The starting design was a nanobody (VHH) directed against a cation transporter from a Candidatus Woesearchaeota archaeon, possibly a single domain of that protein.

Target sequence: MKKVNIKIKGMHCPSCEILIQDILEETEGVKKAKVSLKTNSAEIEFDEKEVQLDYLKSLIRQEGYKIE

Starting nanobody: QVQLQESGGGLVQAGGSLRLSCTASGRSISSYAMGWFRQAPGKEREFVATVTSKGRRTDYADSVKGRFTISRDNAKNTVYLQMNSLKPEDTAVYYCAATKRYRAYLESEYDYWGQGTQVTVSS

Predicted starting complex, target first:
Amino acid sequence: MKKVNIKIKGMHCPSCEILIQDILEETEGVKKAKVSLKTNSAEIEFDEKEVQLDYLKSLIRQEGYKIE
Amino acid sequence: QVQLQESGGGLVQAGGSLRLSCTASGRSISSYAMGWFRQAPGKEREFVATVTSKGRRTDYADSVKGRFTISRDNAKNTVYLQMNSLKPEDTAVYYCAATKRYRAYLESEYDYWGQGTQVTVSS
């Protein structure tokens, strides 16, 4: 179980925050996700045996966001 | 490998209903978003509906909004398309598809395809 914080560029409204929250919560292996428009970031708790962080980042990038 | 097989197509009168099923084998669909597309004679294959891997989000082509409902049962490895208030314009071969993206609307974004089931709506 791993906990990370990632910076996400391109979140401009509450609907962006909710979308990224849904992406993370629907992915198998993600236990918790907290997306914040205020800090332009997501805190993700996941099982690295079930899902890789790079895969989670790719899902977010596919929706048009940048990850730092 | 995901293998997809559609069923439930047939002939129905305008105003009627049909429920299509798409059953997957080889791999669970629980990590895939699923979609339905259709192709009428002489036309390109067009997007109908999509559902995310756990069902939190659905989207529809404007032409079917309010009449069609996509759903899924991951325990049965099956996705459904409930088609109500059918019109002759809905006549097409309907295809089930799966994607590794969170959601997708374009034919090119889907990785796995079924063979299709014919739906014919008579007036």

Every structure and outcome described here was computed, with no experimental measurement of binding. Numbering runs sequentially along each chain and follows no antibody scheme.

The nanobody sat on an acidic, largely helical surface. In its CDR2 loop, T52 and the backbone of K54, G55 and R56 hydrogen-bonded to target E26, while K54, R56 and R57 formed salt bridges with nearby carboxylates. From CDR3, Y102 lay against target D22, I23 and E26, and R103 paired with target E63. In CDR1, S30 hydrogen-bonded to target E28. Each mutant was made from, and compared with, the best nanobody so far, termed the reference.

## Mutant 1

R to A at position 57 scored far below the reference. The arginine had rested on target L19 and formed a salt bridge with target D22. Alanine has neither the reach nor the charge for this, which may explain why no reliable complex was predicted.

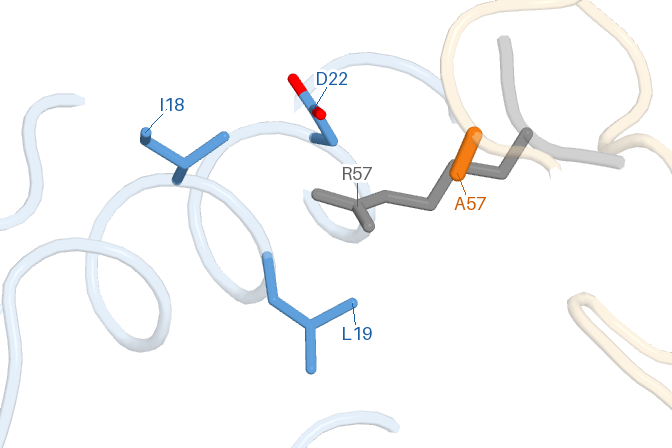
R to A at position 57, with the old side chain in gray, the new one in orange and target I18, L19 and D22 in blue. In every panel, a dashed line is a polar contact in that particular model; the text counts only contacts that most of the models share.

## Mutant 2

G to Y at position 55 scored far below the reference. The glycine backbone had hydrogen-bonded to target E26, and the mutant could not be placed with confidence. Glycine permits turns that other residues strain to adopt, so tyrosine may have distorted the loop.

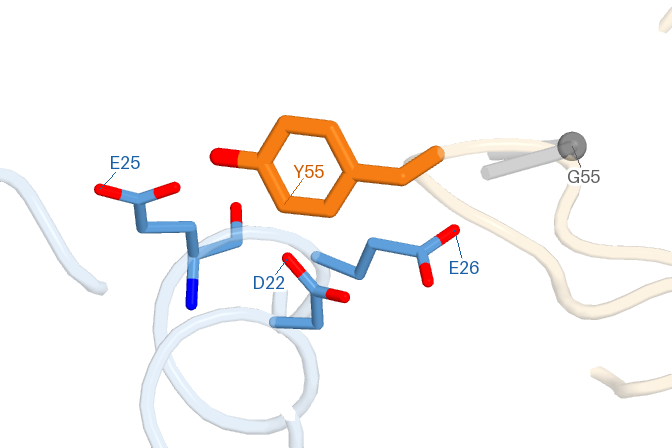
G to Y at position 55, overlaid on the reference pose beside target D22, E25 and E26.

## Mutant 3

Together, R to N at position 56 and R to K at position 103 scored far below the reference. Binder R56 had formed salt bridges with target D22 and E25, and binder R103 with target E63. Asparagine removed one charge and lysine shortened the reach of the other, but the uncertain pose could not be assigned to either from this pair alone.

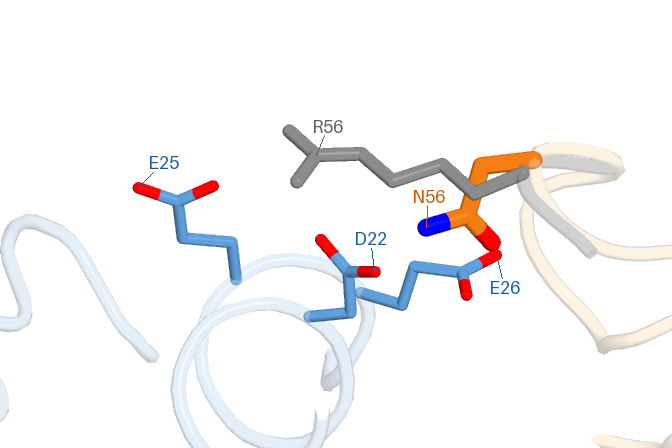
R to N at position 56, overlaid on the reference pose beside target D22, E25 and E26.

## Mutant 4

With K to H at position 54 and R to H at position 56, the nanobody scored far below the reference. The original residues had paired with target E28, D22 and E25. Histidine is mostly uncharged at neutral pH and probably replaced these salt bridges poorly; no dependable pose emerged.

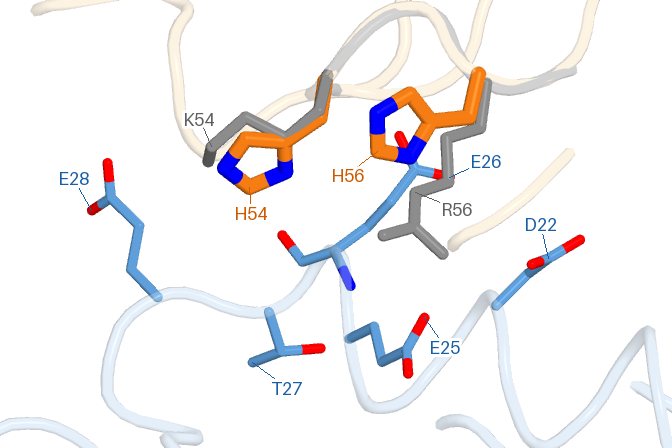
K to H at position 54 and R to H at position 56, overlaid on the reference pose near target D22, E25, E26 and E28.

## Mutant 5

Y to V at position 102 scored far below the reference. The tyrosine had packed against target D22, I23 and E26 and hydrogen-bonded to the last. Short, nonpolar valine presumably could not span this patch, and the binding mode became uncertain.

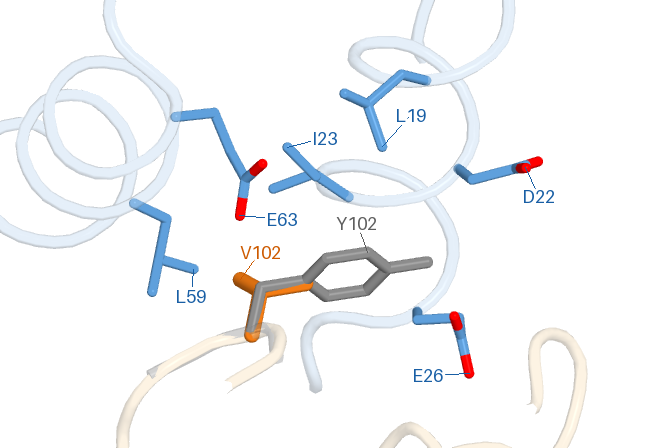
Y to V at position 102, overlaid on the reference pose near target D22, I23 and E26.

## Mutant 6

On its own, R to N at position 56 scored far below the reference. A short, neutral side chain facing target D22 and E25 was thus enough to leave the complex unresolved, plausibly through loss of both salt bridges. This could account for mutant 3, leaving the effect of its lysine unknown.

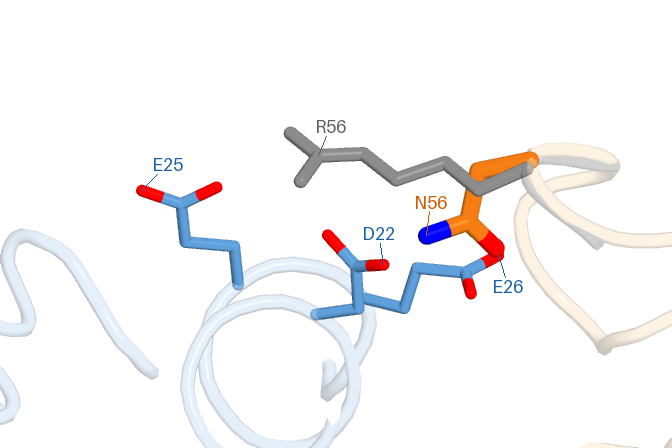
R to N at position 56, laid onto the reference pose with target D22, E25 and E26.

## Mutant 7

The mutant carrying Y to M at position 102 scored far below the reference and had no well-defined placement. Methionine could in principle suit target I23, but it lacks the flat ring and hydroxyl, suggesting that hydrophobic bulk alone was insufficient.

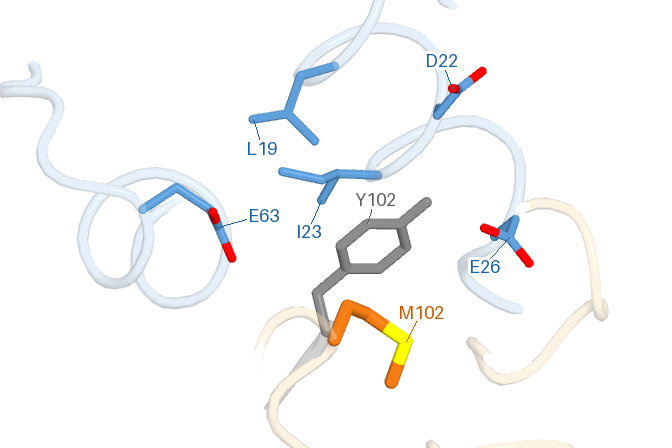
Y to M at position 102, overlaid on the reference pose near target D22, I23 and E26.

## Mutant 8

R to P at position 56, combined with R to K at position 101, scored far below the reference. No convincing complex was predicted. Proline lacks both the charge that had engaged target D22 and E25 and a backbone NH to offer target E26. Binder R101 had only grazed target Q62, making proline the likelier cause, although it was not tested alone.

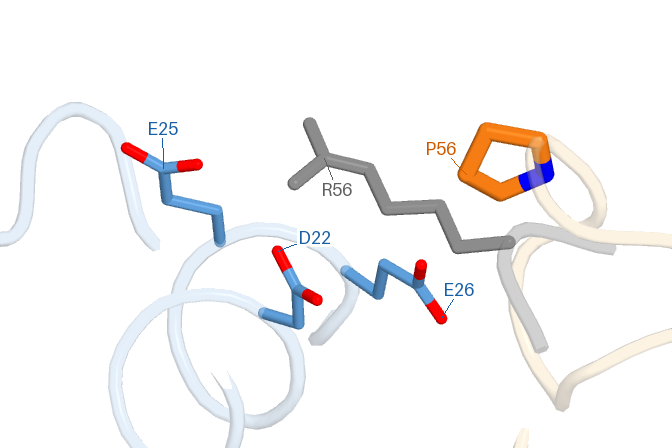
R to P at position 56, with target D22, E25 and E26.

## Mutant 9

Pairing R to Q at position 101 with R to A at position 103 gave a mutant that scored far below the reference. The first arginine had brushed target Q62, and the second had formed a salt bridge with target E63. The pose became unreliable, perhaps because neither position could now offer that glutamate a positive charge.

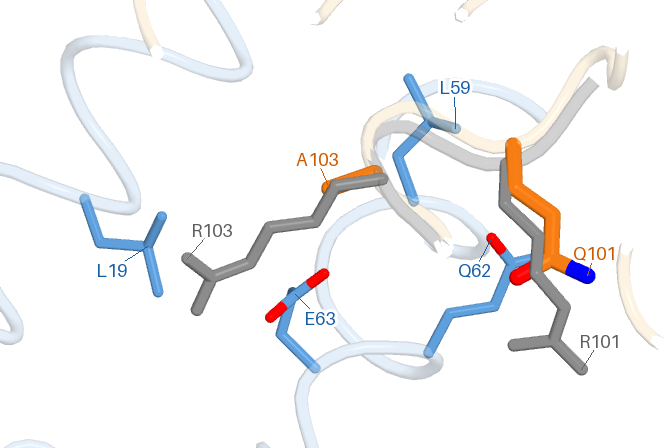
R to Q at position 101 and R to A at position 103, overlaid on the reference pose near target L19, Q62 and E63.

## Mutant 10

Y to N at position 102 scored far below the reference, with no trustworthy pose. Asparagine can form hydrogen bonds, but it was probably too small to reach target E26 while covering target I23 as tyrosine had.

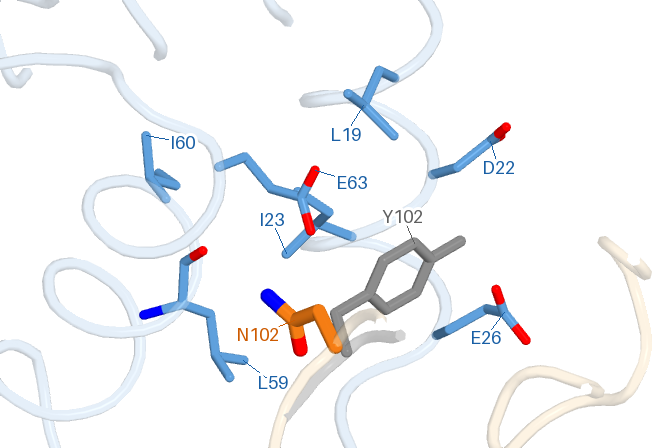
Y to N at position 102, overlaid on the reference pose near target D22, I23 and E26.

## Mutant 11

After substitution of T to Y at position 52, the nanobody scored far below the reference. Threonine had hydrogen-bonded to target E26. Tyrosine holds its hydroxyl much farther from the backbone and may have crowded the site, leaving the nanobody's position in doubt.

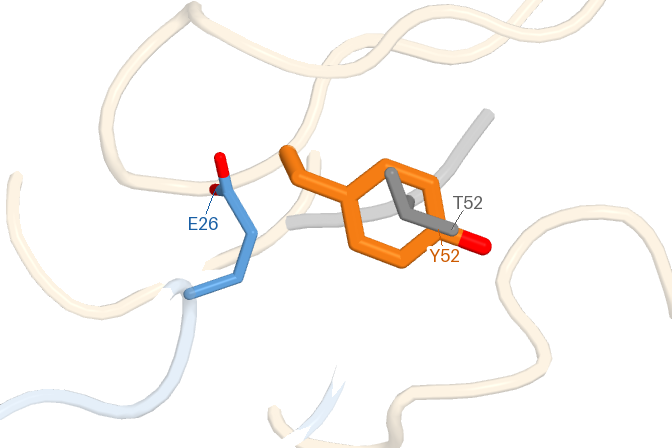
T to Y at position 52, with target E26.

## Mutant 12

R to H at position 101 with Y to R at position 102 scored far below the reference and gave no reliable complex. Losing the tyrosine's packing on target D22, I23 and E26 probably mattered more than altering a marginal contact with target Q62, though the pair did not separate the two.

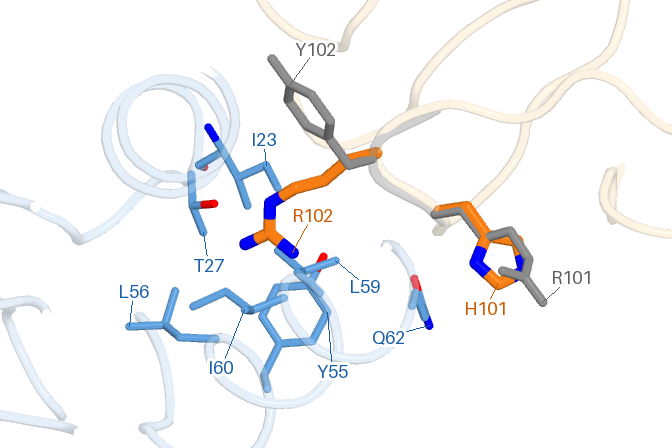
R to H at position 101 and Y to R at position 102, overlaid on the reference pose near target I23, Y55, L59 and Q62.

## Mutant 13

A mutant with S to A at position 30 and R to D at position 103 scored far below the reference. Alanine removed the hydroxyl available to target E28, while aspartate put a negative charge where arginine had paired with target E63. Repulsion is a plausible, unproven reason for the poorly defined pose.

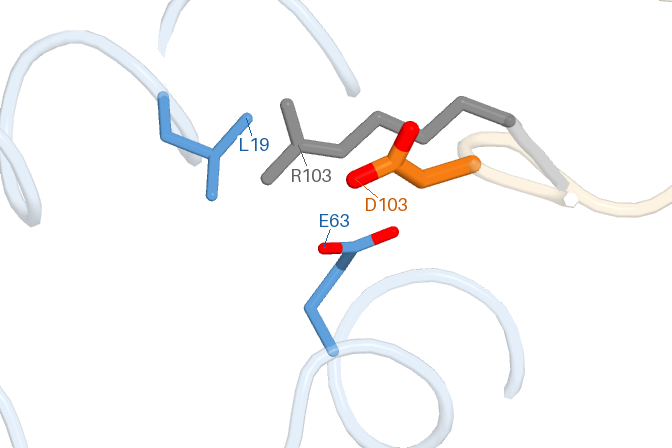
R to D at position 103, overlaid on the reference pose beside target L19 and E63.

## Mutant 14

Made alone, Y to R at position 102 scored far below the reference, which could account for mutant 12. The complex was again uncertain. Despite the acidic surroundings, a positive charge apparently could not replace the ring against target I23.

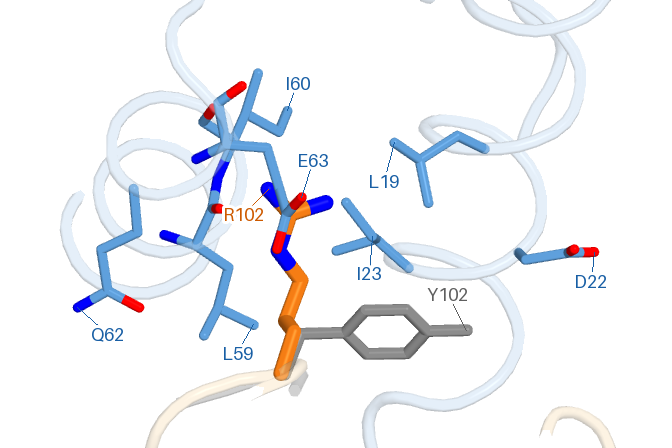
Y to R at position 102, overlaid on the reference pose near target D22, I23 and E63.

## Mutant 15

Y to W at position 102 scored far below the reference and could not be positioned reliably. Tryptophan is aromatic but larger and has no hydroxyl, so the fit between target I23 and E26 seemed to depend on tyrosine's particular shape and hydrogen bonding.

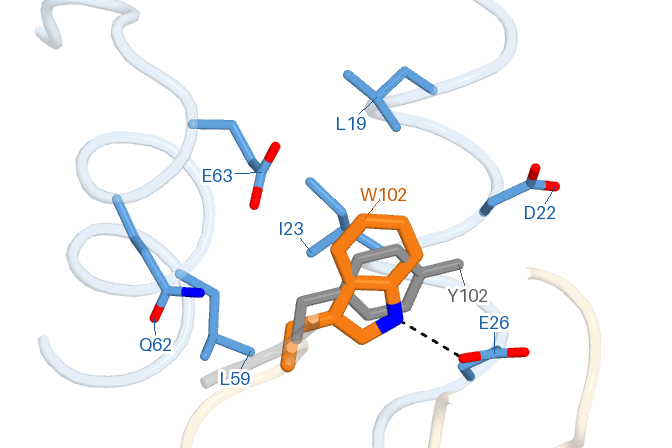
Y to W at position 102, with target L19, D22, I23 and E26.

## Mutant 16

R to K at position 56 scored above the reference and was carried forward. Lysine kept the salt bridges to target D22 and E25 and the backbone hydrogen bond to target E26, while ceasing to pack against E25. Set beside asparagine, this suggested that a long, positive side chain suited the site. These contacts did not explain its advantage over arginine.

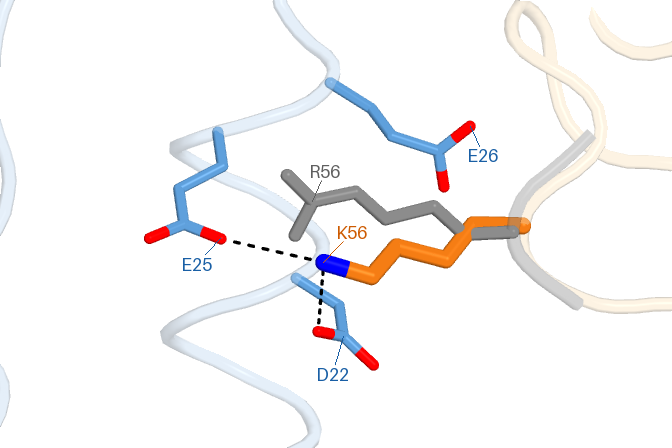
R to K at position 56, with target D22, E25 and E26.

## Mutant 17

S to Y at position 53 and R to N at position 103 together scored above the K56 reference, and both were retained. Serine had hydrogen-bonded to the backbone of target E26; tyrosine instead packed on that residue and hydrogen-bonded to target Q62. Binder R103 had packed on target L19 and E63 and formed a salt bridge with the latter, whereas asparagine only skimmed both.

Neighboring contacts shifted as well. Binder R101 took over the salt bridge to target E63, and the backbones of binder K100 and Y102 gained hydrogen bonds to target Q62 and E63, respectively. Hydrogen bonds from binder S30 to target E28 and from the K100 backbone to target Y55 were lost. Closer engagement of target Q62 and E63 may explain the gain, but neither substitution could be credited alone.

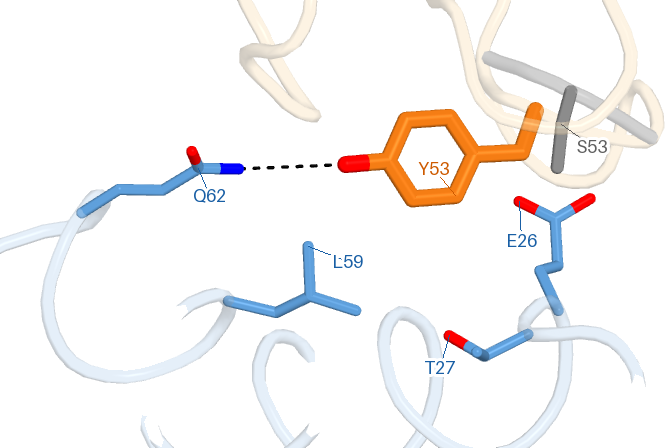
S to Y at position 53, with target E26, T27, L59 and Q62.

## Mutant 18

G to R at position 55 scored far below the new reference. The backbone hydrogen bond to target E26 persisted, but target Q62 lost its hydrogen bonds with binder Y53 and K100 and its packing with binder R101. As with tyrosine here, adding a side chain may have strained the turn and shifted the nanobody.

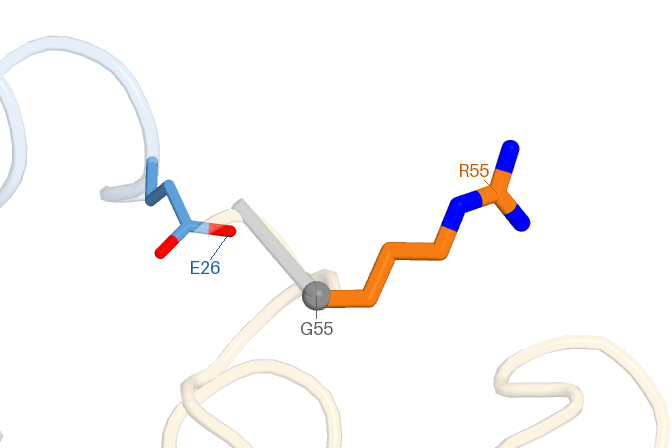
G to R at position 55, with target E26.

## Mutant 19

With R to Y at position 101 and Y to G at position 102, the nanobody scored far below the reference. Binder R101 had engaged target Q62 and E63, while binder Y102 had covered target L19, D22, I23 and E26. No credible pose remained, suggesting that a ring one position earlier could not make up for the two lost side chains.

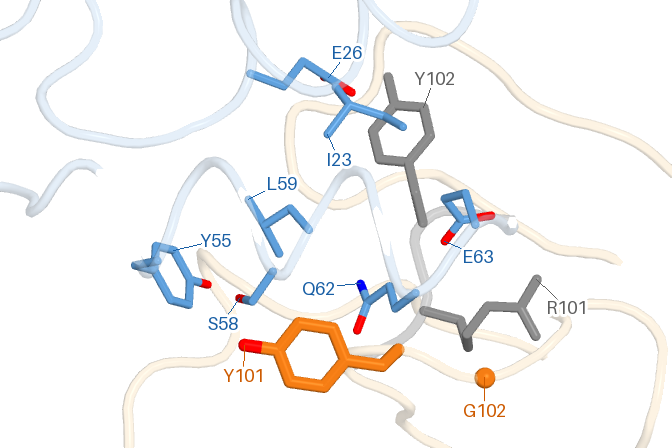
R to Y at position 101 and Y to G at position 102, overlaid on the reference pose near target I23, E26, Q62 and E63.

## The resulting design

The best design was mutant 17, carrying S to Y at position 53, R to K at position 56 and R to N at position 103. It scored far above the starting design, and its interface was predicted with moderate confidence.

Final nanobody: QVQLQESGGGLVQAGGSLRLSCTASGRSISSYAMGWFRQAPGKEREFVATVTYKGKRTDYADSVKGRFTISRDNAKNTVYLQMNSLKPEDTAVYYCAATKRYNAYLESEYDYWGQGTQVTVSS

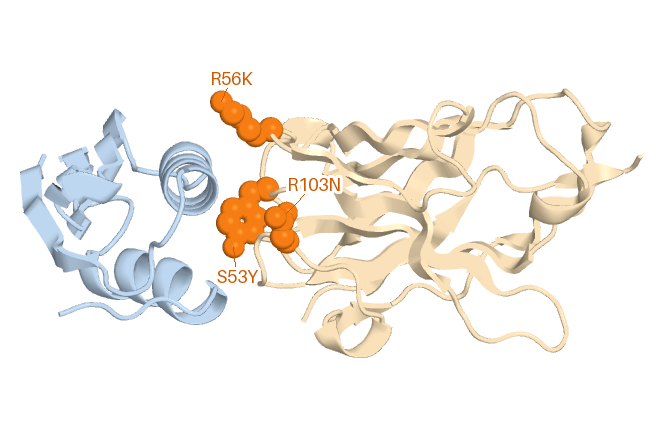
The whole final complex, with the target in pale blue, the binder in pale orange and the side chains that differ from the start as orange spheres.

The predictions favored a binder that surrounded target E26 with hydrogen bonds, supplied by T52, Y102 and the backbone of positions 54 to 56. Around this center they favored long, positive side chains: binder K54 paired with target E28, R57 with target D22 and R101 with target E63. Lysine was preferred at position 56, although in the final model it packed on target D22 and E26 without its earlier salt bridges. Binder Y102 also covered the nonpolar target residues L19 and I23, and Y53, favored in combination with N103, linked target E26 to Q62.

The changes to avoid, by these predictions, were replacing binder Y102, adding bulk at positions 52 or 55, putting short neutral residues at 56 or 57, and removing the positive charge from both 101 and 103.